# Nanobody mutations against Arabidopsis LPXK

The target is the probable mitochondrial tetraacyldisaccharide 4'-kinase (LPXK) of Arabidopsis thaliana.

Target sequence: IASSLYGVALQIRRSLYRYSLLQKHRLPVPVISVGNLSWGGNGKTPMVEYISQFLVDSGLTPLILTRGYAGGDEVKMLERHLRGGPVKIGVGANRAATAALFLDKYGCVDSSSLRSFFDLHERAQVWTISEKIGCIILDDGMQHWSLSRDLEIVMLNGLNPWGNGHLMPHGPLREPLLALERADVAVVHHVDLITKQSLRDIENMIQGFKKSIPIFYSKMVPKYLFDVKNARSHVALEALRCASVLCVSAIGSADAFVKSIEMTGAHYVDRLDFSDHHLFEAEDVETMSRRAKGLEHKSNCKPIIVVTEKDYDRDPEILKCLDSYTVLVLCSELQITPILETDVDSFNYTLMKALAAKFYVSS

Starting nanobody, numbered sequentially like the target: QVQLVESGGGVVQPGRSLRLSCAASGFTFSDYYMGWYRQAPGKQRELVASISSGGDTINYADSVKGRFTISRDNSKNTMYLQMNSLKPEDTAVYYCARVQVYETSGKYEVFDYWGQGTQVTVSS

Co-folded model of the target and the binder:
């Protein structure tokens, strides 16, 4: 019943926007929305980071807008990764109001400068970037209809793209699959962890709702680890080779995390999975210690405990209570993965062309 | 109508405790970061503590760290400030405020609604 009521509410909202009974706000800079149709493990936040870094490298200052939902662990991770650079991260419940306040505070790049930027960028010319905001990225923006976007990117978890096919709370879908019609680009995440047949099935389903949609592919690539007791430390992935590892996580993609650790060449891999967004408590730390002691006896070596970045950023201090064990945080990056002859430059090019289109008038 | 109503202020002796409450209405409380500010006579309004919408990110002014505890109960639409080991320097009007926008760098923060304030006086 609750899922049916939610479905009706979504249809009412769609009708209100379709018949122009609710208005979308338009912003003076390009707007990219990164969102999903279902909860869990679809690579949304890593994609926001990827796009923001690409824009910075291209000479534009991005503003990321987020609500800070679920205790803000994704906001903390983004801030830690982007600290020291020009990216601005704004938190507020109302995305349109947040955008307006930041644009007023910092200014925005004017449309003629943006047009020149996009015209010249394709020729690899050097740009003198403006410190003003040149692009807005909506983190988790697909369900936020009140802002007009220039590019709608939908992330799909390749391991579980549709769940049970039902809307919340009966299933994990936030919108009916028909919502794919609004997407300009689809990205299938975790493609390194699924079969070619599963990928083809996902592509066919997407194309069933929007035949001509560009589809790209992504994966998380582990890069390094750091010790929870020294966040500035840099530990090579090779430290896990031939080790006994206890994987601890409270995330929506625990299977992907564990598979990443197994691929490092660890001798023994055990796991302790908590529900998504679980905040670790003292009792949990005791459970981690007991599990690690069991693994120590089985393997005859002291295990390394490995956690995700999200789990670390939720509460960096509680993990330091594991005095008897080395606790490392796995740091990974999103990578656009070429499947056929398409490469990362094709995704970046598609991104830039979509943003440039904001400034062209049809003749 | 957005309303923020503070309560729990009063006159107390140094070393004693008070608990302030902020009852919120007219908006989805669980969506917003909230803060406590104070203003002593003749001084600028200053941040005392702030708390994220989920309650997991908390900041304190240096002058109150270890003595004050901010909390919230989203089911009751209420924010709290437990003030222990009160000092005469803590004498001020304490305001509940709703954070409209903040920047994670700490360079920019906007509050859109304020309560009327509750007086806290710490005197012998």
């Amino acid at each position: 019943i609750a899922s049916s009521l939610y479905g009706v509410a979504l249809q009412i909202r769609r009708s209100l926007y379709r018949y122009s009974l609710l208005q979308k706000h338009r912003l003076p800079v390009p707007v990219i929305s990164v969102g999903n149709l279902s909860w869990g493990g679809n690579g949304k936040t890593p994609m926001v980071e990827y796009i923001s870094q690409f824009l910075v490298d291209s000479g534009l200052t991005p503003l990321i807008l987020t609500r800070g939902y679920a205790g803000g662990d994704e906001v903390k991770m983004l801030e830690r990764h982007l600290r020291g650079g020009p990216v601005k991260i704004g938190v507020g419940a109302n995305r349109a109001a947040t955008a307006a306040l930041f644009l007023d505070k910092y200014g925005c790049v004017d449309s003629s400068s943006l047009r020149s930027f996009f015209d010249l960028h394709e020729r690899a010319q050097v740009w003198t970037i403006s410190e003003k905001i040149g692009c807005i990225i909506l983190d988790d923006g697909m369900q936020h209809w009140s802002l007009s976007r220039d590019l709608e990117i939908v992330m799909l978890n390749g391991l579980n793209p549709w769940g049970n096919g039902h809307l919340m709370p009966h299933g994990p879908l936030r919108e009916p699959l028909l919502a794919l019609e609004r997407a300009d680009v689809a990205v299938v995440h975790h493609v390194d962890l699924i079969t070619k047949q599963s990928l083809r099935d996902i592509e066919n389903m997407i194309q069933g709702f929007k035949k001509s949609i560009p589809i790209f592919y992504s994966k998380m690539v582990p890069k390094y680890l750091f010790d929870v007791k020294n966040a500035r430390s840099h530990v090579a992935l090779e430290a896990l080779r031939c080790a006994s590892v206890l994987c601890v996580s409270a995330i929506g993609s625990a299977d992907a995390f564990v598979k990443s650790i197994e691929m490092t060449g660890a001798h023994y891999v055990d796991r302790l999975d908590f529900s998504d967004h679980h905040l670790f408590e003292a009792e949990d730390v005791e459970t981690m210690s007991r599990r690690a002691k069991g693994l120590e006896h089985k393997s005859n070596c002291k295990p390394i405990i490995v956690v995700t970045e999200k789990d670390y950023d939720r509460d960096p201090e509680i993990l330091k209570c594991l005095d008897s064990y080395t606790v490392l945080v796995l740091c990974s990056e999103l990578q656009i993965t070429p499947i056929l002859e398409t490469d990362v430059d094709s995704f970046n090019y598609t991104l830039m062309k979509a943003l440039a289109a904001k400034f062209y008038v049809s003749s | 109508q957005v309303q923020l109503v503070e309560s729990g202020g009063g006159v107390v002796q140094p070393g004693r405790s008070l608990r302030l409450s902020c009852a919120a209405s007219g908006f989805t409380f669980s969506d917003y970061y909230m803060g406590w500010y104070r203003q002593a006579p003749g001084k600028q309004r200053e941040l005392v503590a702030s708390i994220s919408s989920g309650g997991d990110t908390i900041n304190y002014a240096d002058s109150v760290k270890g003595r004050f505890t901010i909390s919230r109960d989203n089911s009751k639409n209420t924010m709290y400030l437990q003030m222990n080991s009160l000092k005469p320097e803590d004498t001020a009007v304490y305001y509940c405020a709703r954070v409209q926008v903040y920047e994670t760098s700490g360079k920019y923060e906007v509050f859109d609604y304020w309560g009327q304030g509750t007086q806290v006086t710490v005197s012998s």

All structures, and all verdicts on whether a mutation strengthens, weakens or preserves binding, are computed rather than measured.

## Variant 1: Tyr33Ala + Ser50Val + Asn59Tyr

Q: Binder Tyr33, in CDR1, rests against target Val91, while CDR2's Ser50 and Asn59 make no lasting contact. What does replacing them do?

A: Predicted affinity probably falls, so the starting design remains the parent. None of the new residues engages the target, and losing the ring against Val91 may contribute.

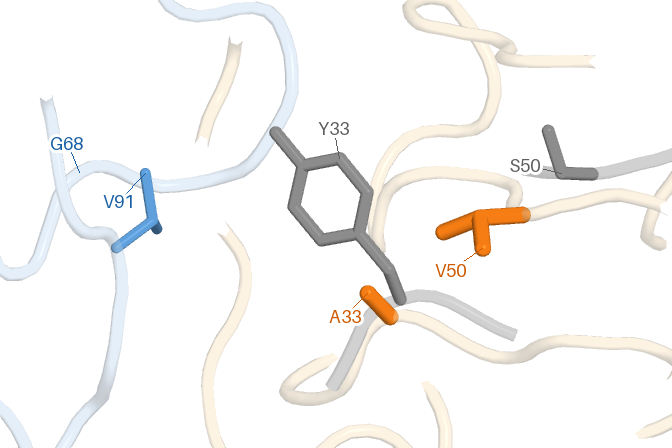
Tyr33Ala + Ser50Val near target Gly68 and Val91, with old side chains gray, new ones orange and target residues blue. The close-ups each come from a single predicted structure, whose polar contacts are dashed; the discussion ignores those that don't recur across predictions.

## Variant 2: Tyr33Ala + Val99Phe

Q: Binder Val99, in CDR3, has no stable target partner. What if it grows while Tyr33 gives up its ring against target Val91?

A: The predicted effect is negative, and the parent stays. Neither Ala33 nor Phe99 holds a target contact, so the added ring apparently cannot replace the lost one.

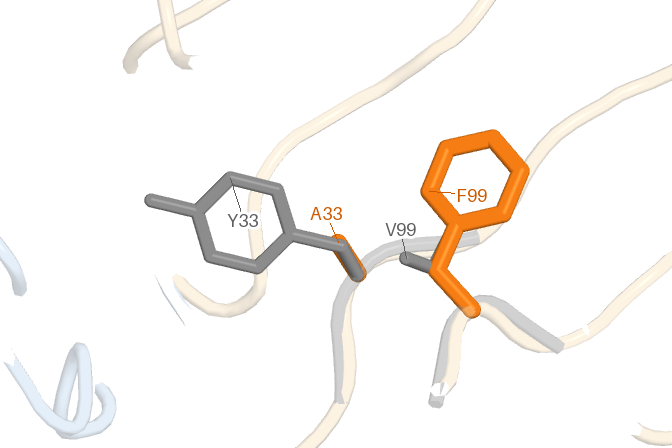
Tyr33Ala + Val99Phe, with the old binder overlaid on the new pose and no target residue close enough to draw.

## Variant 3: Tyr33Trp + Thr57Tyr

Q: Binder Tyr33 meets target Val91, and CDR2's Thr57 meets Lys76 on a target helix. How do larger side chains fare?

A: Predicted affinity decreases, and both mutations are dropped. Each keeps its partner, and Trp33 adds a hydrogen bond to the target's Gly68 backbone, so the contacts do not explain the decline.

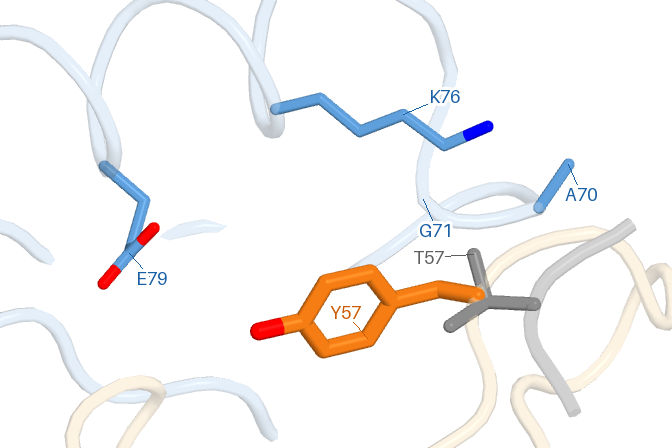
Thr57Tyr with target Ala70, Gly71, Lys76 and Glu79.

## Variant 4: Tyr33Ala + Lys107Glu

Q: Binder Lys107, in CDR3, grazes target Lys105 and Tyr106. What if its charge is reversed while Tyr33, against target Val91, shrinks?

A: Predicted affinity rises, making this the parent. Ala33 loses the Val91 contact, and Glu107 only brushes target Tyr106. A negative charge may suit the neighbourhood of target Lys105, but neither mutation is tested alone. Evidently the Tyr33 ring is dispensable in this combination.

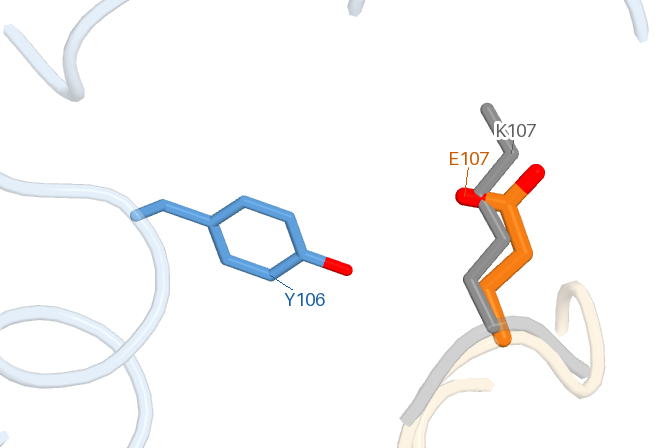
Lys107Glu beside target Tyr106.

## Variant 5: Thr57Trp + Gln100Lys + Tyr102Trp + Glu109Arg

Q: Binder Thr57 now just grazes target Lys76. In CDR3, Gln100 lies against target Leu101, Tyr102 meets target Val91 through packing and a backbone hydrogen bond, and Glu109 has no steady partner. What follows from changing them together?

A: The predicted effect is slightly positive, and all are carried forward. Trp57 spreads across target Val75, Lys76 and Glu79, although binder Asp56 loses its salt bridge to that lysine. Lys100 and Trp102 preserve the earlier contacts, and Arg109 adds none. The broad indole covering the helix is a plausible, unisolated source of the gain.

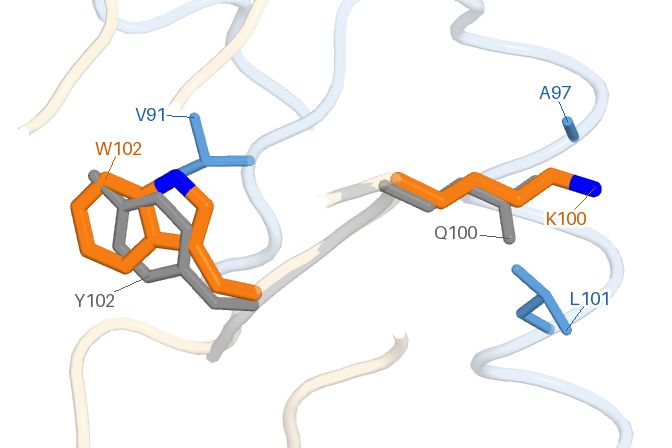
Gln100Lys + Tyr102Trp with target Val91, Ala97 and Leu101.

## Variant 6: Asp31Glu

Q: Binder Asp31, in CDR1, forms a salt bridge with target Arg67. What does a longer acid do?

A: Predicted affinity is essentially unchanged, so the parent stays. Glu31 keeps the bridge, and binder Ser53 settles against target Tyr69. Either acid seems able to reach the arginine.

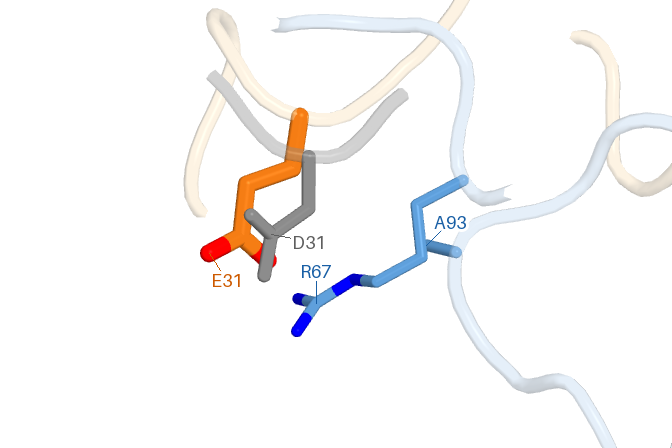
Asp31Glu with target Arg67 and Ala93.

## Variant 7: Ser30Tyr + Asp31Ser

Q: In CDR1, Ser30 touches target Tyr69 and Asp31 pairs with target Arg67. What comes of adding a ring and removing the charge?

A: The predicted effect is neutral, and neither mutation is kept. Tyr30 still meets Tyr69, while Ser31 loses the bridge and merely skims target Tyr69 and Ala93. Binder Thr104 gains a hydrogen bond to target Glu79. The bridge may matter little, or the other changes may offset its loss.

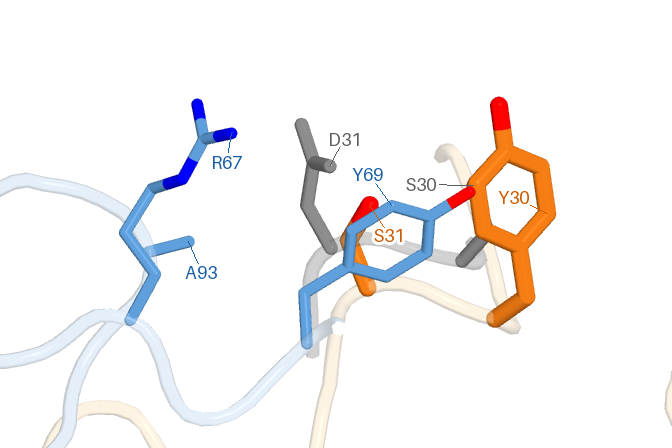
Ser30Tyr + Asp31Ser with target Arg67, Tyr69 and Ala93.

## Variant 8: Ser50Leu + Glu107Lys

Q: Binder Ser50 has no lasting target contact, and Glu107 lightly touches target Lys105 and Tyr106. What if the first becomes hydrophobic and the second returns to lysine?

A: Predicted affinity increases slightly, giving a new parent. Leu50 finds no target partner and Lys107 grazes Tyr106, leaving the gain unexplained by contacts. The result weakens the charge argument from variant 4.

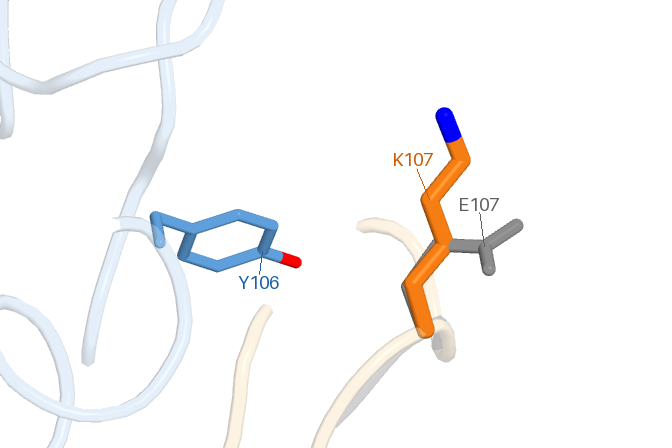
Glu107Lys beside target Tyr106.

## Variant 9: Gly35Ala + Trp57Tyr

Q: Binder Trp57 covers target Val75, Lys76 and Glu79, while CDR1's Gly35 has no steady partner. How do a smaller ring and an added methyl group fare?

A: Predicted affinity falls slightly, and the parent is retained. Tyr57 keeps only the Lys76 contact, and Ala35 makes none. Reduced coverage of the helix is the likely cost.

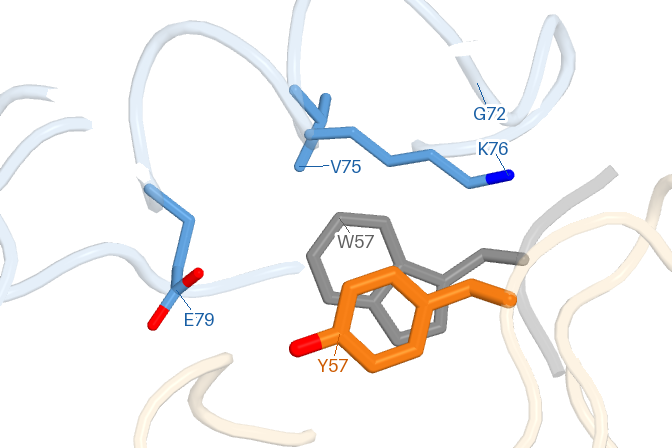
Trp57Tyr with target Gly72, Val75, Lys76 and Glu79.

## Variant 10: Asp56Ser

Q: Binder Asp56, in CDR2, hydrogen-bonds to the target's Gly72 backbone and, through its own backbone, to target Lys76. Does its charge matter?

A: Predicted affinity holds level, and Asp56 stays. Ser56 keeps the Lys76 bond and nestles against target Gly71, whose backbone hydrogen-bonds with both it and binder Ser52. A small, neutral polar group appears to serve equally well here.

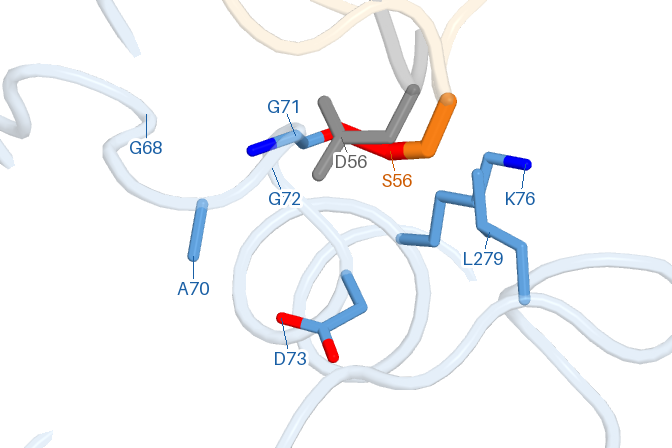
Asp56Ser with target residues including Gly71, Gly72 and Lys76.

## Variant 11: Asp31Glu + Ile58Thr

Q: In this parent, binder Asp31 only brushes target Ala93, and CDR2's Ile58 has no stable contact. What do these substitutions change?

A: The predicted effect is about neutral, so neither is adopted. Glu31 forms a salt bridge with target Arg67 and leans on target Tyr69, while Thr58 remains unengaged. Binder Asp56 trades its bond to target Gly72 for packing against target Lys76. These shifts may be minor or may cancel.

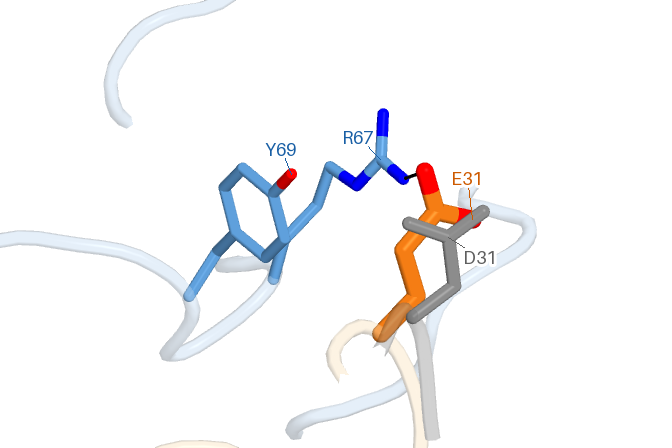
Asp31Glu with target Arg67 and Tyr69.

## Variant 12: Asp31Glu + Leu50Phe

Q: Binder Asp31 skims target Ala93, and Leu50 lacks a target partner. What if the longer acid comes with an aromatic at 50?

A: Predicted affinity rises, and this becomes the parent. The contacts offer no explanation, since Glu31 still skims Ala93 and Phe50 gains no partner. Asp31Glu was neutral alone in an earlier parent, hinting that Phe50 contributes, perhaps by supporting the binding loops, but Leu50Phe is not tested separately.

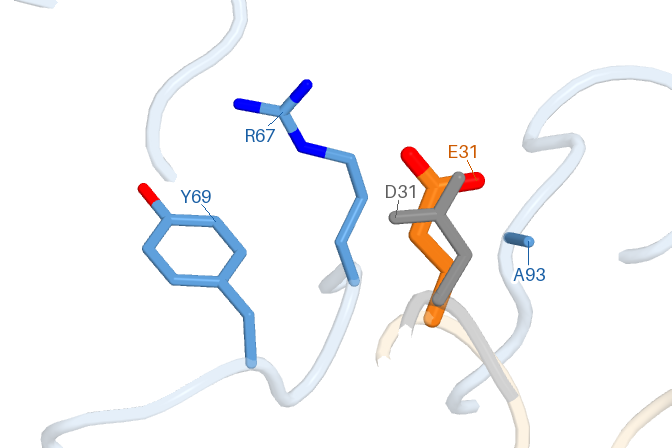
Asp31Glu with target Arg67, Tyr69 and Ala93.

## Variant 13: Gly35Ala + Ile58Thr

Q: Neither Gly35 nor Ile58 of the binder touches the target consistently. What happens when both change?

A: Predicted affinity barely moves, and the parent stands. Both positions remain unengaged, though binder Asp56 comes to rest against target Gly72. This suggests that the slight loss in variant 9 owes more to Trp57Tyr.

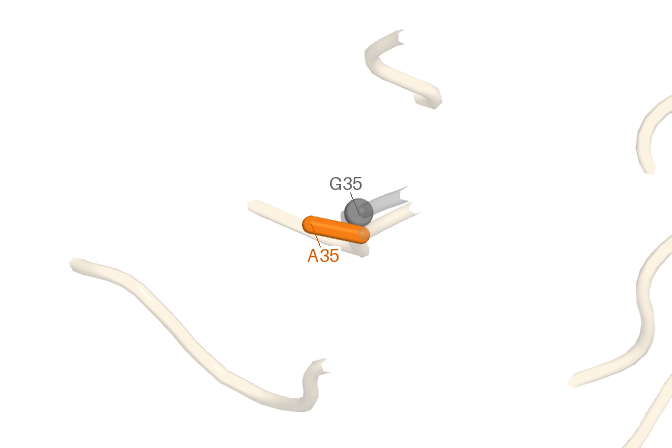
Gly35Ala, with no target residue near enough to draw.

## Variant 14: Tyr32Phe + Ser105Tyr

Q: Binder Tyr32, in CDR1, sits against target Ala93, and CDR3's Ser105 grazes target Glu79. What if the first loses its hydroxyl and the second gains a ring?

A: Predicted affinity falls sharply, and both mutations are discarded. Phe32 keeps the Ala93 contact. Tyr105 lies against target Glu79 and Ile89 and hydrogen-bonds to the target's Val87 backbone. Binder Asp56 and Thr104 also gain packing against target Gly71 and Val75, respectively. These added contacts do not account for the loss.

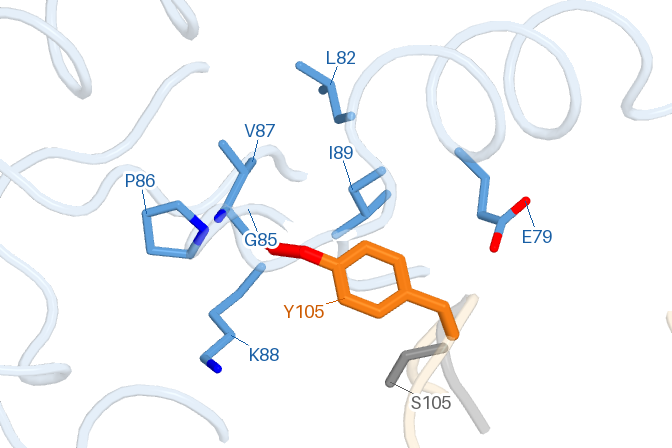
Ser105Tyr with target residues including Glu79, Val87 and Ile89.

## Variant 15: Tyr32Trp + Ser105Tyr

Q: What if binder Tyr32, against target Ala93, instead becomes tryptophan, while Ser105, near target Glu79, again becomes tyrosine?

A: The predicted effect is strongly negative, and the parent stays. Trp32 still meets Ala93, and Tyr105 repeats its contacts. Binder Asp56 loses its backbone bond to target Lys76, and binder Lys100 its packing against target Leu101. Ser105Tyr is the shared suspect, perhaps because its bulk strains CDR3, but both variants also replace Tyr32.

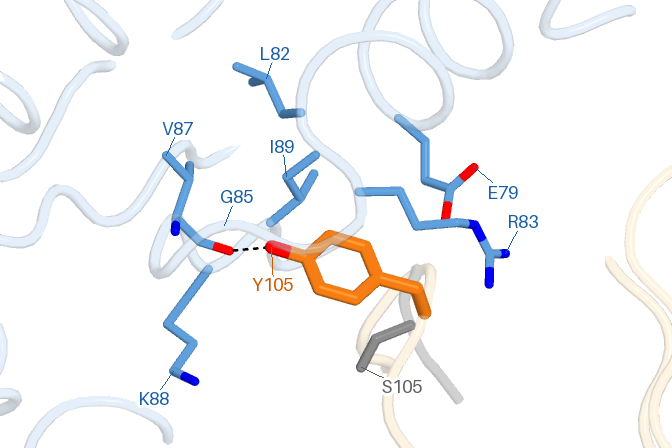
Ser105Tyr with target residues including Glu79, Arg83, Val87 and Ile89.

## The overall best design

Variant 12 is the overall best, with predicted affinity far above the start and a confidently modelled interface. It carries Asp31Glu + Tyr33Ala + Ser50Phe + Thr57Trp + Gln100Lys + Tyr102Trp + Glu109Arg.

Final sequence: QVQLVESGGGVVQPGRSLRLSCAASGFTFSEYAMGWYRQAPGKQRELVAFISSGGDWINYADSVKGRFTISRDNSKNTMYLQMNSLKPEDTAVYYCARVKVWETSGKYRVFDYWGQGTQVTVSS

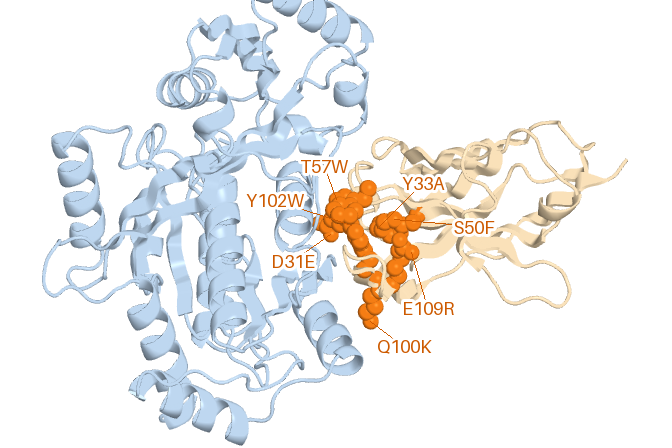
The final complex, with the target pale blue, the binder pale orange and side chains that differ from the start as orange spheres.

## What this target wants from a binder

The predictions favor an interface carried by CDR3. Binder Trp102 and Thr104 pack against the target's strand residues Val91 and Ile89 and bond to them backbone to backbone. Binder Lys100, Val101, Tyr108 and Val110 supply nonpolar surface to the helical patch around target Leu101 and Phe102, while binder Glu103 hydrogen-bonds to target Tyr106. Of these binder positions, only 100 and 102 are varied, so the others' roles rest on the modelled structure.

Elsewhere on the binder, the predictions favor a broad tryptophan at 57, over target Val75, Lys76 and Glu79, and accept aspartate or serine at 56. Hydrophobic residues at 50 accompany gains when they are leucine or phenylalanine, despite making no steady target contact. Position 31 is tolerant, and 107 shows no clear charge preference.

The predictions argue most strongly against combining tyrosine at binder position 105 with replacement of Tyr32, even though that adds contacts with the target.